A binder at this site on an antitoxin from Enterobacterales faced a mixed chemical problem: aromatic and aliphatic side chains that favor burial lay among charged and polar groups that need partners once water is displaced. The binder was a nanobody, and a script chose each set of swaps, applying them to the best design so far, called the parent. All structures and binding effects described here were computed rather than measured.

Target sequence: MTIMKTKYIVIIQRAWRNDSGIGIIYSSDQIGFDKRDKAIAHGFKLGEGDDFNIGVLVNDRLVSIDWMNKPVDTEPHVLREAEEQLCLI

Starting nanobody: QVQLVESGGGLVQAGGSLRLSCAASGSTFGLNAMGWYRQAPGKQRDFLAVITSDGTAYYADSVKGRFTISRDNAKNTAYLQMNSLKVEDTAVYYCAATEGDYLSRFYWGQGTQVTVSS

A model of the two together, with the target as the first chain:
Amino acid sequence: MTIMKTKYIVIIQRAWRNDSGIGIIYSSDQIGFDKRDKAIAHGFKLGEGDDFNIGVLVNDRLVSIDWMNKPVDTEPHVLREAEEQLCLI
Amino acid sequence: QVQLVESGGGLVQAGGSLRLSCAASGSTFGLNAMGWYRQAPGKQRDFLAVITSDGTAYYADSVKGRFTISRDNAKNTAYLQMNSLKVEDTAVYYCAATEGDYLSRFYWGQGTQVTVSS
């Protein structure tokens, strides 16, 4: 029997560009919420002018990066890179 | 370039109400979210409320039940109805907006002063 546990975290994303390439830096205070709307409100508190998204964790694995309530990235390689940068894996 | 203009601030007695407006212009792609923040002297800027283009609203706990955010997409305008105002609501109120849903930047208005007297 598998118990699914969903948590929501705030992810702040910043693009970088230099002579070596382009990419995205992910950061998070790792505070998990059991309700999406609480994570969203938390993101707006933290991100005074900084863009942020909602990381959706199912059983501690990142399955989606959402803008508020809409998935904007579910590609496995993007999610794994975010997990590695955020030290979730 | 997106430009945001706040209006509706002023002096009001405690227990009173004000309605702030934020008119946006210059957006090529339309605004995904519009919101309100405030900053009192010597304090960090506080999030109050945000509303997405589909009308979904999110509030800080400190103002839930007293403040209502709404928007008119045809006018690119957001509103903040503030009821039951308290002296501690005295601050400069800023409108904010974003065009995107990924790697977006926020645009900020210049702010409007709200002063609540007892």

Numbering is sequential along each chain, not by an antibody scheme, and all swaps were in the binder. Initially, its framework and CDR2 loop covered the target's helical Phe44 and nearby Met68, while CDR3 reached Gln13, Asp51, Asn53, Trp67 and Val72.

## Design 1

Tyr58Phe in CDR2 accompanied Asp101Phe, Tyr102Asn and Ser104Gln in CDR3. Tyr58 had touched the target's Asp37, Ile40 and Met68, and Tyr102 its Gln13 and Val72; the backbones of Asp101 and Ser104 hydrogen-bonded to target Asn53 and Asp51, respectively. Under these swaps, predicted binding was essentially unaffected, and the parent stayed. Phe58 traded target Asp37 for Asn69, Phe101 met Trp67, Gln104 kept the backbone bond, and Asn102 only grazed Asp51. Gains and losses may have cancelled.

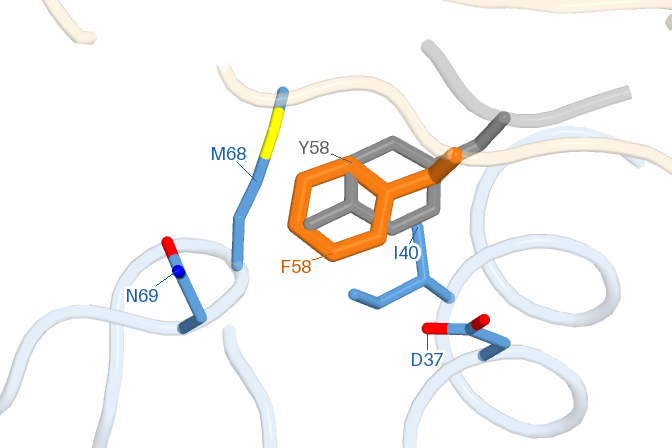
Tyr58Phe beside target Asp37, Ile40, Met68 and Asn69, with the old side chain gray, the new one orange and target residues blue. The close-ups each come from a single predicted structure, whose polar contacts are dashed; the description keeps to bonds found in a majority of the models.

## Design 2

Tyr59Thr replaced a CDR2 residue that only brushed target Ala41. The modelled interaction lost much of its strength, and the swap was dropped. No reliable binding pose emerged. So slight a contact did not explain the loss; the ring may instead have supported the nanobody's own structure.

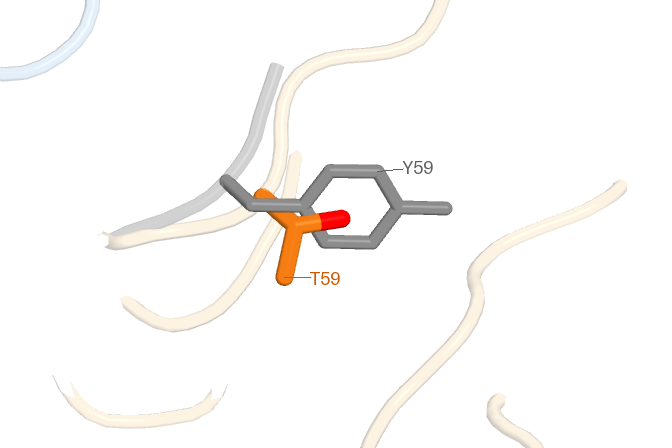
Tyr59Thr laid onto the parent's pose, with no target residue close enough to draw.

## Design 3

Asn32Ile in CDR1 was combined with Tyr58Arg, Tyr59Ser and Tyr102Val. Asn32 had rested against target Trp67, while the tyrosines covered the Ile40 patch, the edge of Ala41 and the Gln13 region, respectively. Predicted binding worsened, and the parent was retained. The binder could not be placed with confidence. Removing three rings plausibly cost both contact surface and internal support, but no single swap could be blamed.

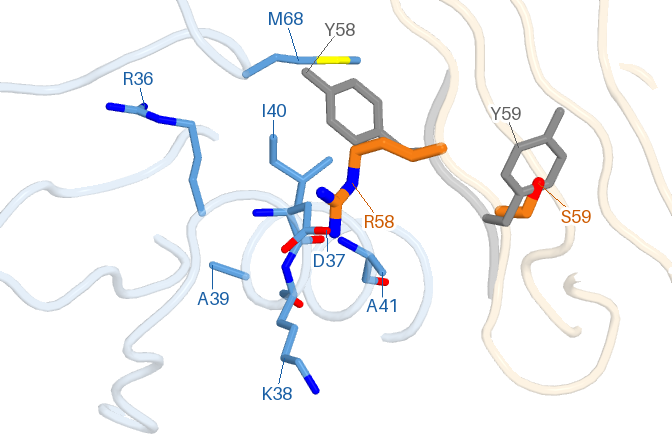
Tyr58Arg and Tyr59Ser laid onto the parent's pose, near target Asp37, Ile40, Ala41 and Met68.

## Design 4

Tyr58Arg, Tyr102His, Ser104His and Phe106Asn were made together. Besides the contacts described for the first three positions, these involved CDR3 Phe106, which lay against target Phe44 and Gly49. The variant was predicted to bind far worse and was discarded. Its pose was uncertain, but polar replacements at 58 and 106 would be expected to cover the target's nonpolar helix face poorly.

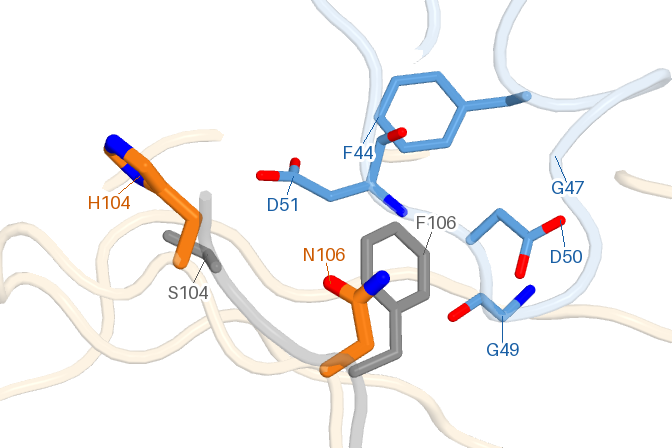
Phe106Asn and Ser104His laid onto the parent's pose, near target Phe44, Gly49 and Asp51.

## Design 5

Asp101Ser altered a residue whose backbone bonded to target Asn53. The swap was judged neutral for predicted binding and was not kept. Ser101 touched target Trp67 instead, and salt bridges appeared from binder Arg45 to target Glu48 and from binder Asp54 to target Lys70. The aspartate's charge was apparently dispensable.

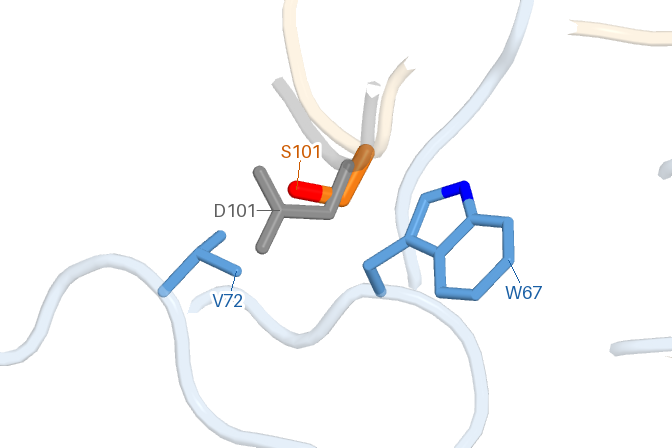
Asp101Ser beside target Trp67 and Val72.

## Design 6

Leu103Phe and Ser104Lys changed adjacent CDR3 residues, the first touching target Gln13 and the second bonded through its backbone to target Asp51. Following these swaps, predicted binding was enhanced, and this design became the parent. Phe103 spread across the target's Gln13, Arg14, Ala15 and Ile24. Lys104 kept the backbone bond, lay along target Trp67, formed a salt bridge with Asp51, and hydrogen-bonded to Asn53 and the Phe52 backbone. Binder Tyr102 also gained hydrogen bonds to target Gln13 and Tyr26. A broader ring and a long cationic side chain both seemed suitable, although this design could not separate their contributions.

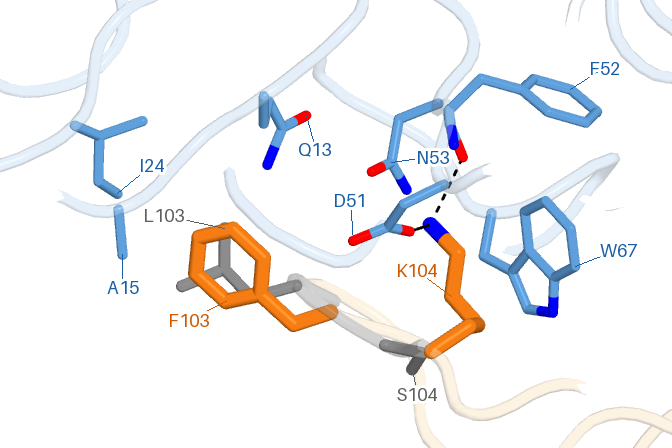
Leu103Phe and Ser104Lys among target Gln13, Ala15, Ile24, Asp51, Phe52, Asn53 and Trp67.

## Design 7

Phe103Lys and Lys104Pro replaced the ring over the target's strands and the amine at its Asp51. Under this pair, predicted binding was far worse, so the parent stood. Lys103 made only glancing contacts, and Pro104 retained just target Trp67. Proline lacks both a charge and a backbone NH, which probably explained the vanished polar network.

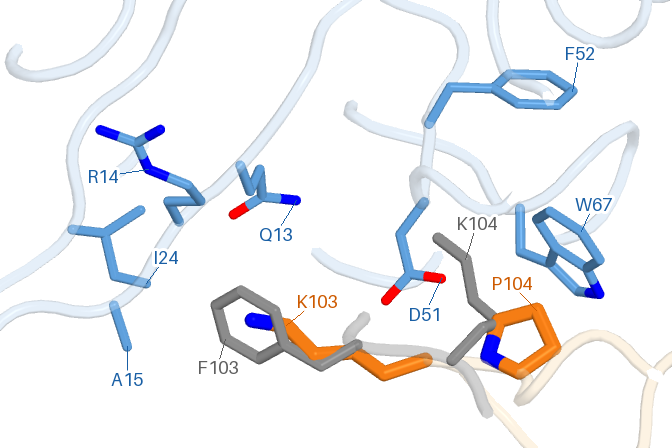
Lys104Pro and Phe103Lys near target Gln13, Ala15, Ile24, Asp51 and Trp67.

## Design 8

Asp101Tyr was paired with Lys104Ser. In this parent, Asp101 only skimmed target Asn53, Trp67 and Val72, while Lys104 engaged Asp51 and its neighbors. The computed interaction lost strength, and the pair was rejected. Tyr101 lay against target Trp67 and Val72 and bonded through its backbone to Asn53. Ser104 hydrogen-bonded to Asp51 but lacked lysine's charge and reach, a loss that may have outweighed any benefit from the ring.

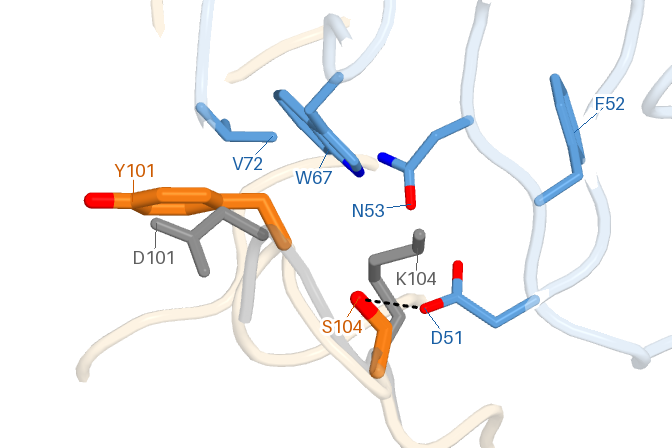
Lys104Ser and Asp101Tyr beside target Asp51, Phe52, Asn53, Trp67 and Val72.

## Design 9

Lys104Thr alone replaced the side chain linking target Asp51, Phe52, Asn53 and Trp67. Predicted binding worsened, and lysine stayed. Thr104 scarcely reached Asp51, and binder Tyr102 lost contacts with target Gln13 and Ile24. The lysine thus appeared to steady the neighboring loop as well as supply its own bonds.

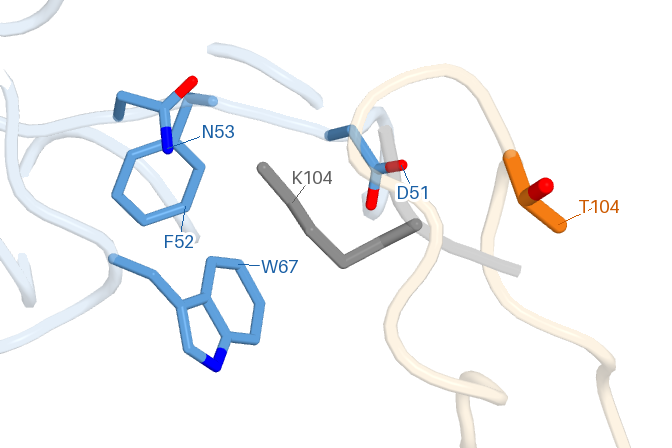
Lys104Thr beside target Asp51, Phe52, Asn53 and Trp67.

## Design 10

Gly30Ser, at a CDR1 position with no lasting target contact, joined Asp101Leu, Phe103Leu and Lys104Ser, at residues facing the target's Trp67, Ile24 and Asp51, respectively. The variant was predicted to bind worse and was set aside. Ser30 remained unengaged, while Leu101 touched target Trp67 and bonded to it through the backbone. Leu103 lost target Arg14, Ala15 and Ile24, and Ser104 kept only its backbone bond. Restoring these two starting residues probably undid the earlier gain.

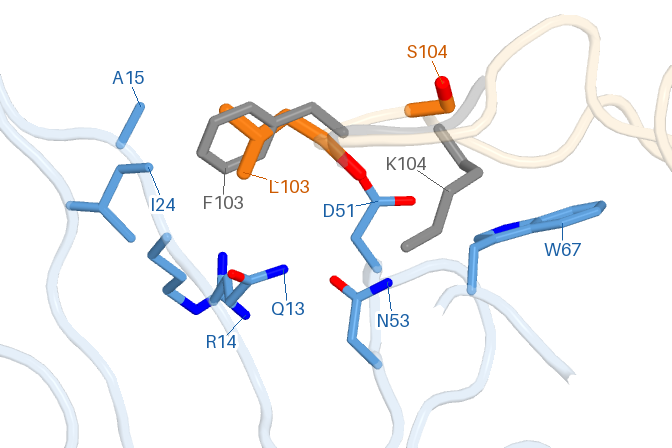
Lys104Ser and Phe103Leu near target Gln13, Ala15, Ile24, Asp51 and Trp67.

## Design 11

Thr56Ser and Thr98Val accompanied Phe103Asp and Lys104Ser. CDR2 Thr56 had grazed target Asn69, CDR3 Thr98 had touched Trp67, and the other two held the target's strands and Asp51. The set was judged a heavy loss for predicted binding and was dropped. Ser56 and Asp103 made no steady contact, Val98 only brushed target Phe44, and Ser104 hydrogen-bonded to Asp51. Adding an acid while removing a base near that target aspartate was probably unfavorable.

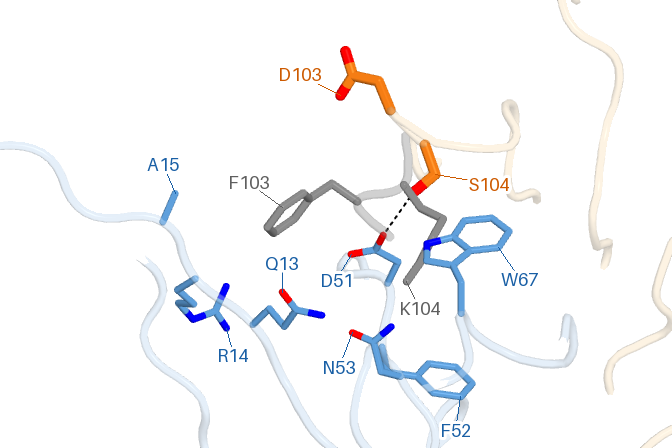
Lys104Ser and Phe103Asp near target Gln13, Arg14, Ala15, Asp51 and Trp67.

## Design 12

Tyr102Ser removed a ring that touched the target's Gln13, Ile24, Val72 and Asp73 and hydrogen-bonded to its Tyr26. Following this swap, predicted binding was sharply reduced, and the parent was kept. Ser102 lost hold of the target, and the salt bridge from binder Lys104 disappeared too. The ring probably anchored this version of CDR3. Asparagine had been tolerated here in design 1, but among other swaps and before the loop gained its wider contacts.

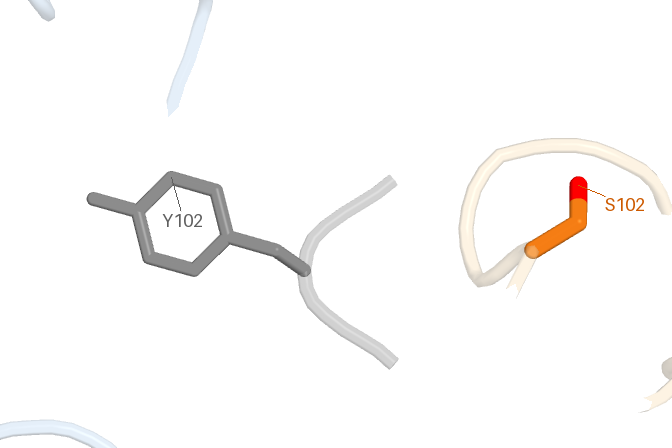
Tyr102Ser with the old binder laid onto the new pose and no target residue close enough to draw.

## Design 13

Ala33Leu in CDR1 and Val50Tyr in CDR2 enlarged two residues facing target Met68; Ala33 had only grazed it, while Val50 also touched Phe44. Under these swaps, predicted binding was much worse, and neither was retained. No dependable pose was found. Crowding over the target's hydrophobic patch was a plausible cause, from either swap or both.

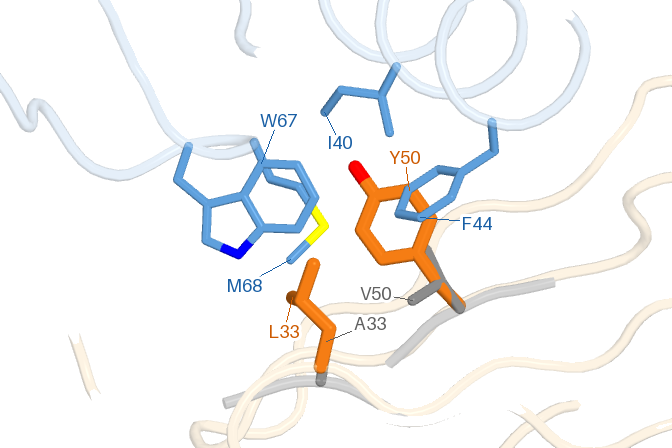
Val50Tyr and Ala33Leu laid onto the parent's pose, near target Ile40, Phe44, Trp67 and Met68.

## Design 14

Lys104Leu put a nonpolar side chain in place of the partner of target Asp51, Phe52, Asn53 and Trp67. The modelled interaction weakened greatly, and the swap was discarded. The pose was unresolved. Leucine might suit the tryptophan but offers the polar groups no side-chain partner, perhaps explaining why it fared worse than threonine.

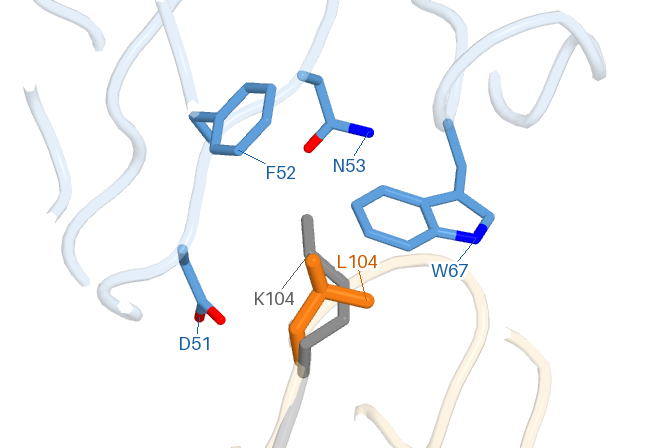
Lys104Leu with target Asp51, Phe52, Asn53 and Trp67.

## Design 15

Asp101Tyr, this time alone, replaced the residue loosely adjoining target Asn53, Trp67 and Val72. Predicted binding improved, and this design became the parent. Tyr101 settled against the target's Trp67, Lys70 and Val72, probably covering surface that aspartate could not. Design 8 differed only in having serine at 104, so its deficit could be traced to the missing lysine.

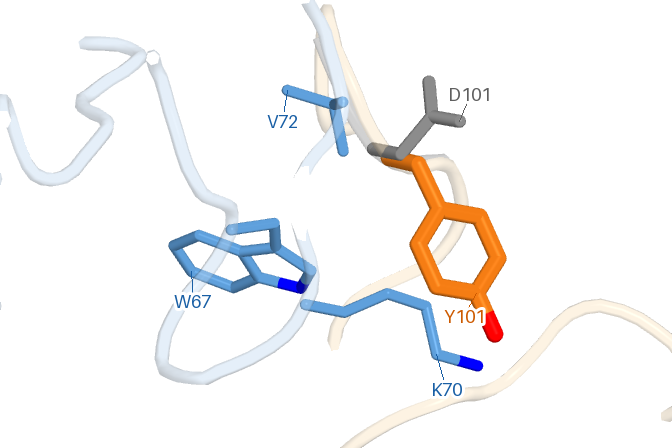
Asp101Tyr beside target Trp67, Lys70 and Val72.

## Design 16

Asn32Tyr, Tyr58Glu, Tyr59Asp and Tyr102Ile were combined. Asn32 had hydrogen-bonded to target Trp67, Tyr58 touched Asp37 and Ile40, Tyr59 skirted Ala41, and Tyr102 spanned Ile24, Tyr26, Val72 and Asp73. The variant was predicted to bind far worse, leaving the parent in place. No credible pose remained. New acids near target Asp37 and the loss of the ring at 102 were both possible causes.

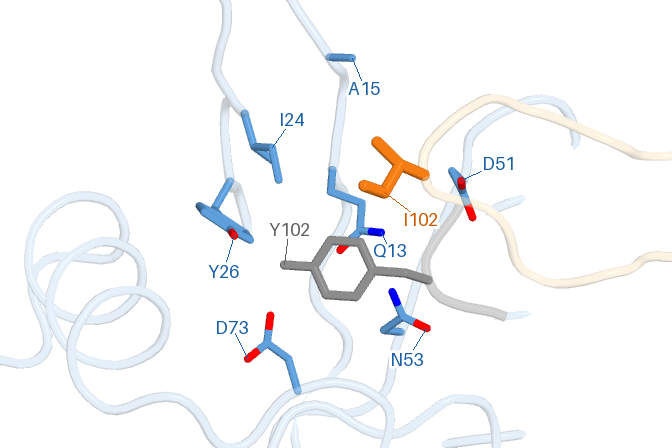
Tyr102Ile laid onto the parent's pose, near target Gln13, Ile24, Tyr26 and Asp73.

## Design 17

Asn32Val, Ala33Pro, Ser53Ile and Tyr102Phe were made together. Asn32 had bonded to target Trp67, Ala33 grazed Met68, CDR2 Ser53 had no steady partner, and Tyr102 lay across the target's strands with a hydrogen bond to Tyr26. The set was judged a gain for predicted binding and was carried forward. Val32 and Ile53 made no lasting contact, while Pro33 and binder Val50 met target Met68. Phe102 lost the Tyr26 bond but kept backbone bonds to target Gln13 and Asn53 and added contact with Ile65. Better nonpolar packing was a likely reason, though no swap was isolated.

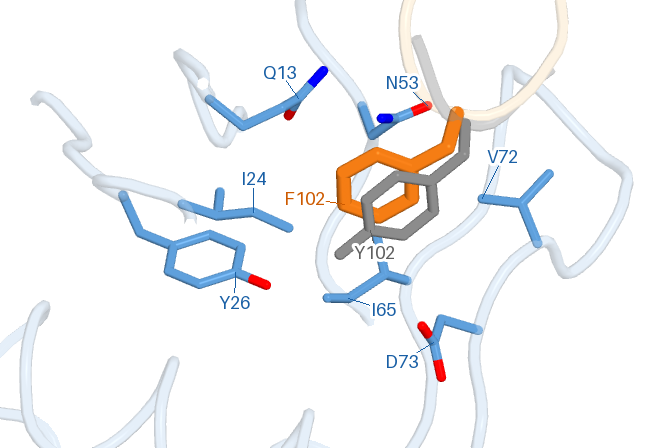
Tyr102Phe among target Gln13, Ile24, Tyr26, Asn53, Ile65, Val72 and Asp73.

## What the predictions favored

Design 17 was the best overall, carrying Asn32Val, Ala33Pro, Ser53Ile, Asp101Tyr, Tyr102Phe, Leu103Phe and Ser104Lys. It was predicted to bind far better than the start, with moderate confidence in its interface.

Final nanobody: QVQLVESGGGLVQAGGSLRLSCAASGSTFGLVPMGWYRQAPGKQRDFLAVITIDGTAYYADSVKGRFTISRDNAKNTAYLQMNSLKVEDTAVYYCAATEGYFFKRFYWGQGTQVTVSS

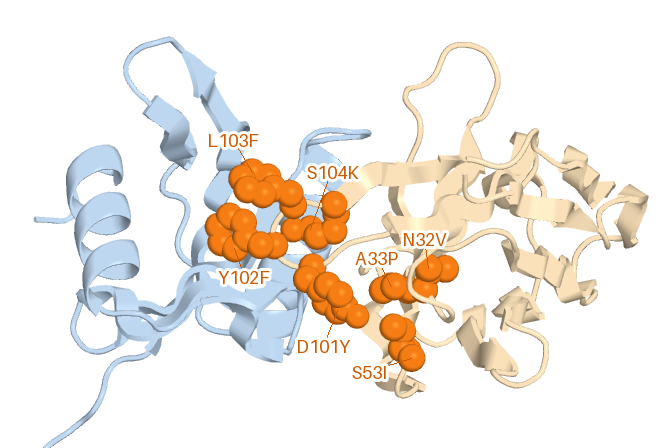
The final complex, with the target pale blue, the binder pale orange and side chains differing from the start as orange spheres.

The predictions favored aromatic CDR3 residues beside a well-placed positive charge. Binder position 104 called for lysine, pairing with target Asp51 while reaching Phe52, Asn53 and Trp67. Position 102 favored a ring over target Ile24 and Val72, with the hydroxyl apparently optional. Phenylalanine at 103 suited target Gln13 to Ala15 and Ile24, though it was never tested alone. Tyrosine at 101 helped near target Trp67, but those contacts were not evident in the final model.

Around the target's Ile40, Phe44 and Met68, the best models kept binder rings at 47, 58 and 106 and compact residues at 33 and 50. The predictions disfavored replacing Tyr59, placing serine at 102, or using short or nonpolar residues at 104. On the weaker evidence of combined swaps, they also disfavored charges at 58 or 103, a polar residue at 106, and added bulk at 33 and 50 together.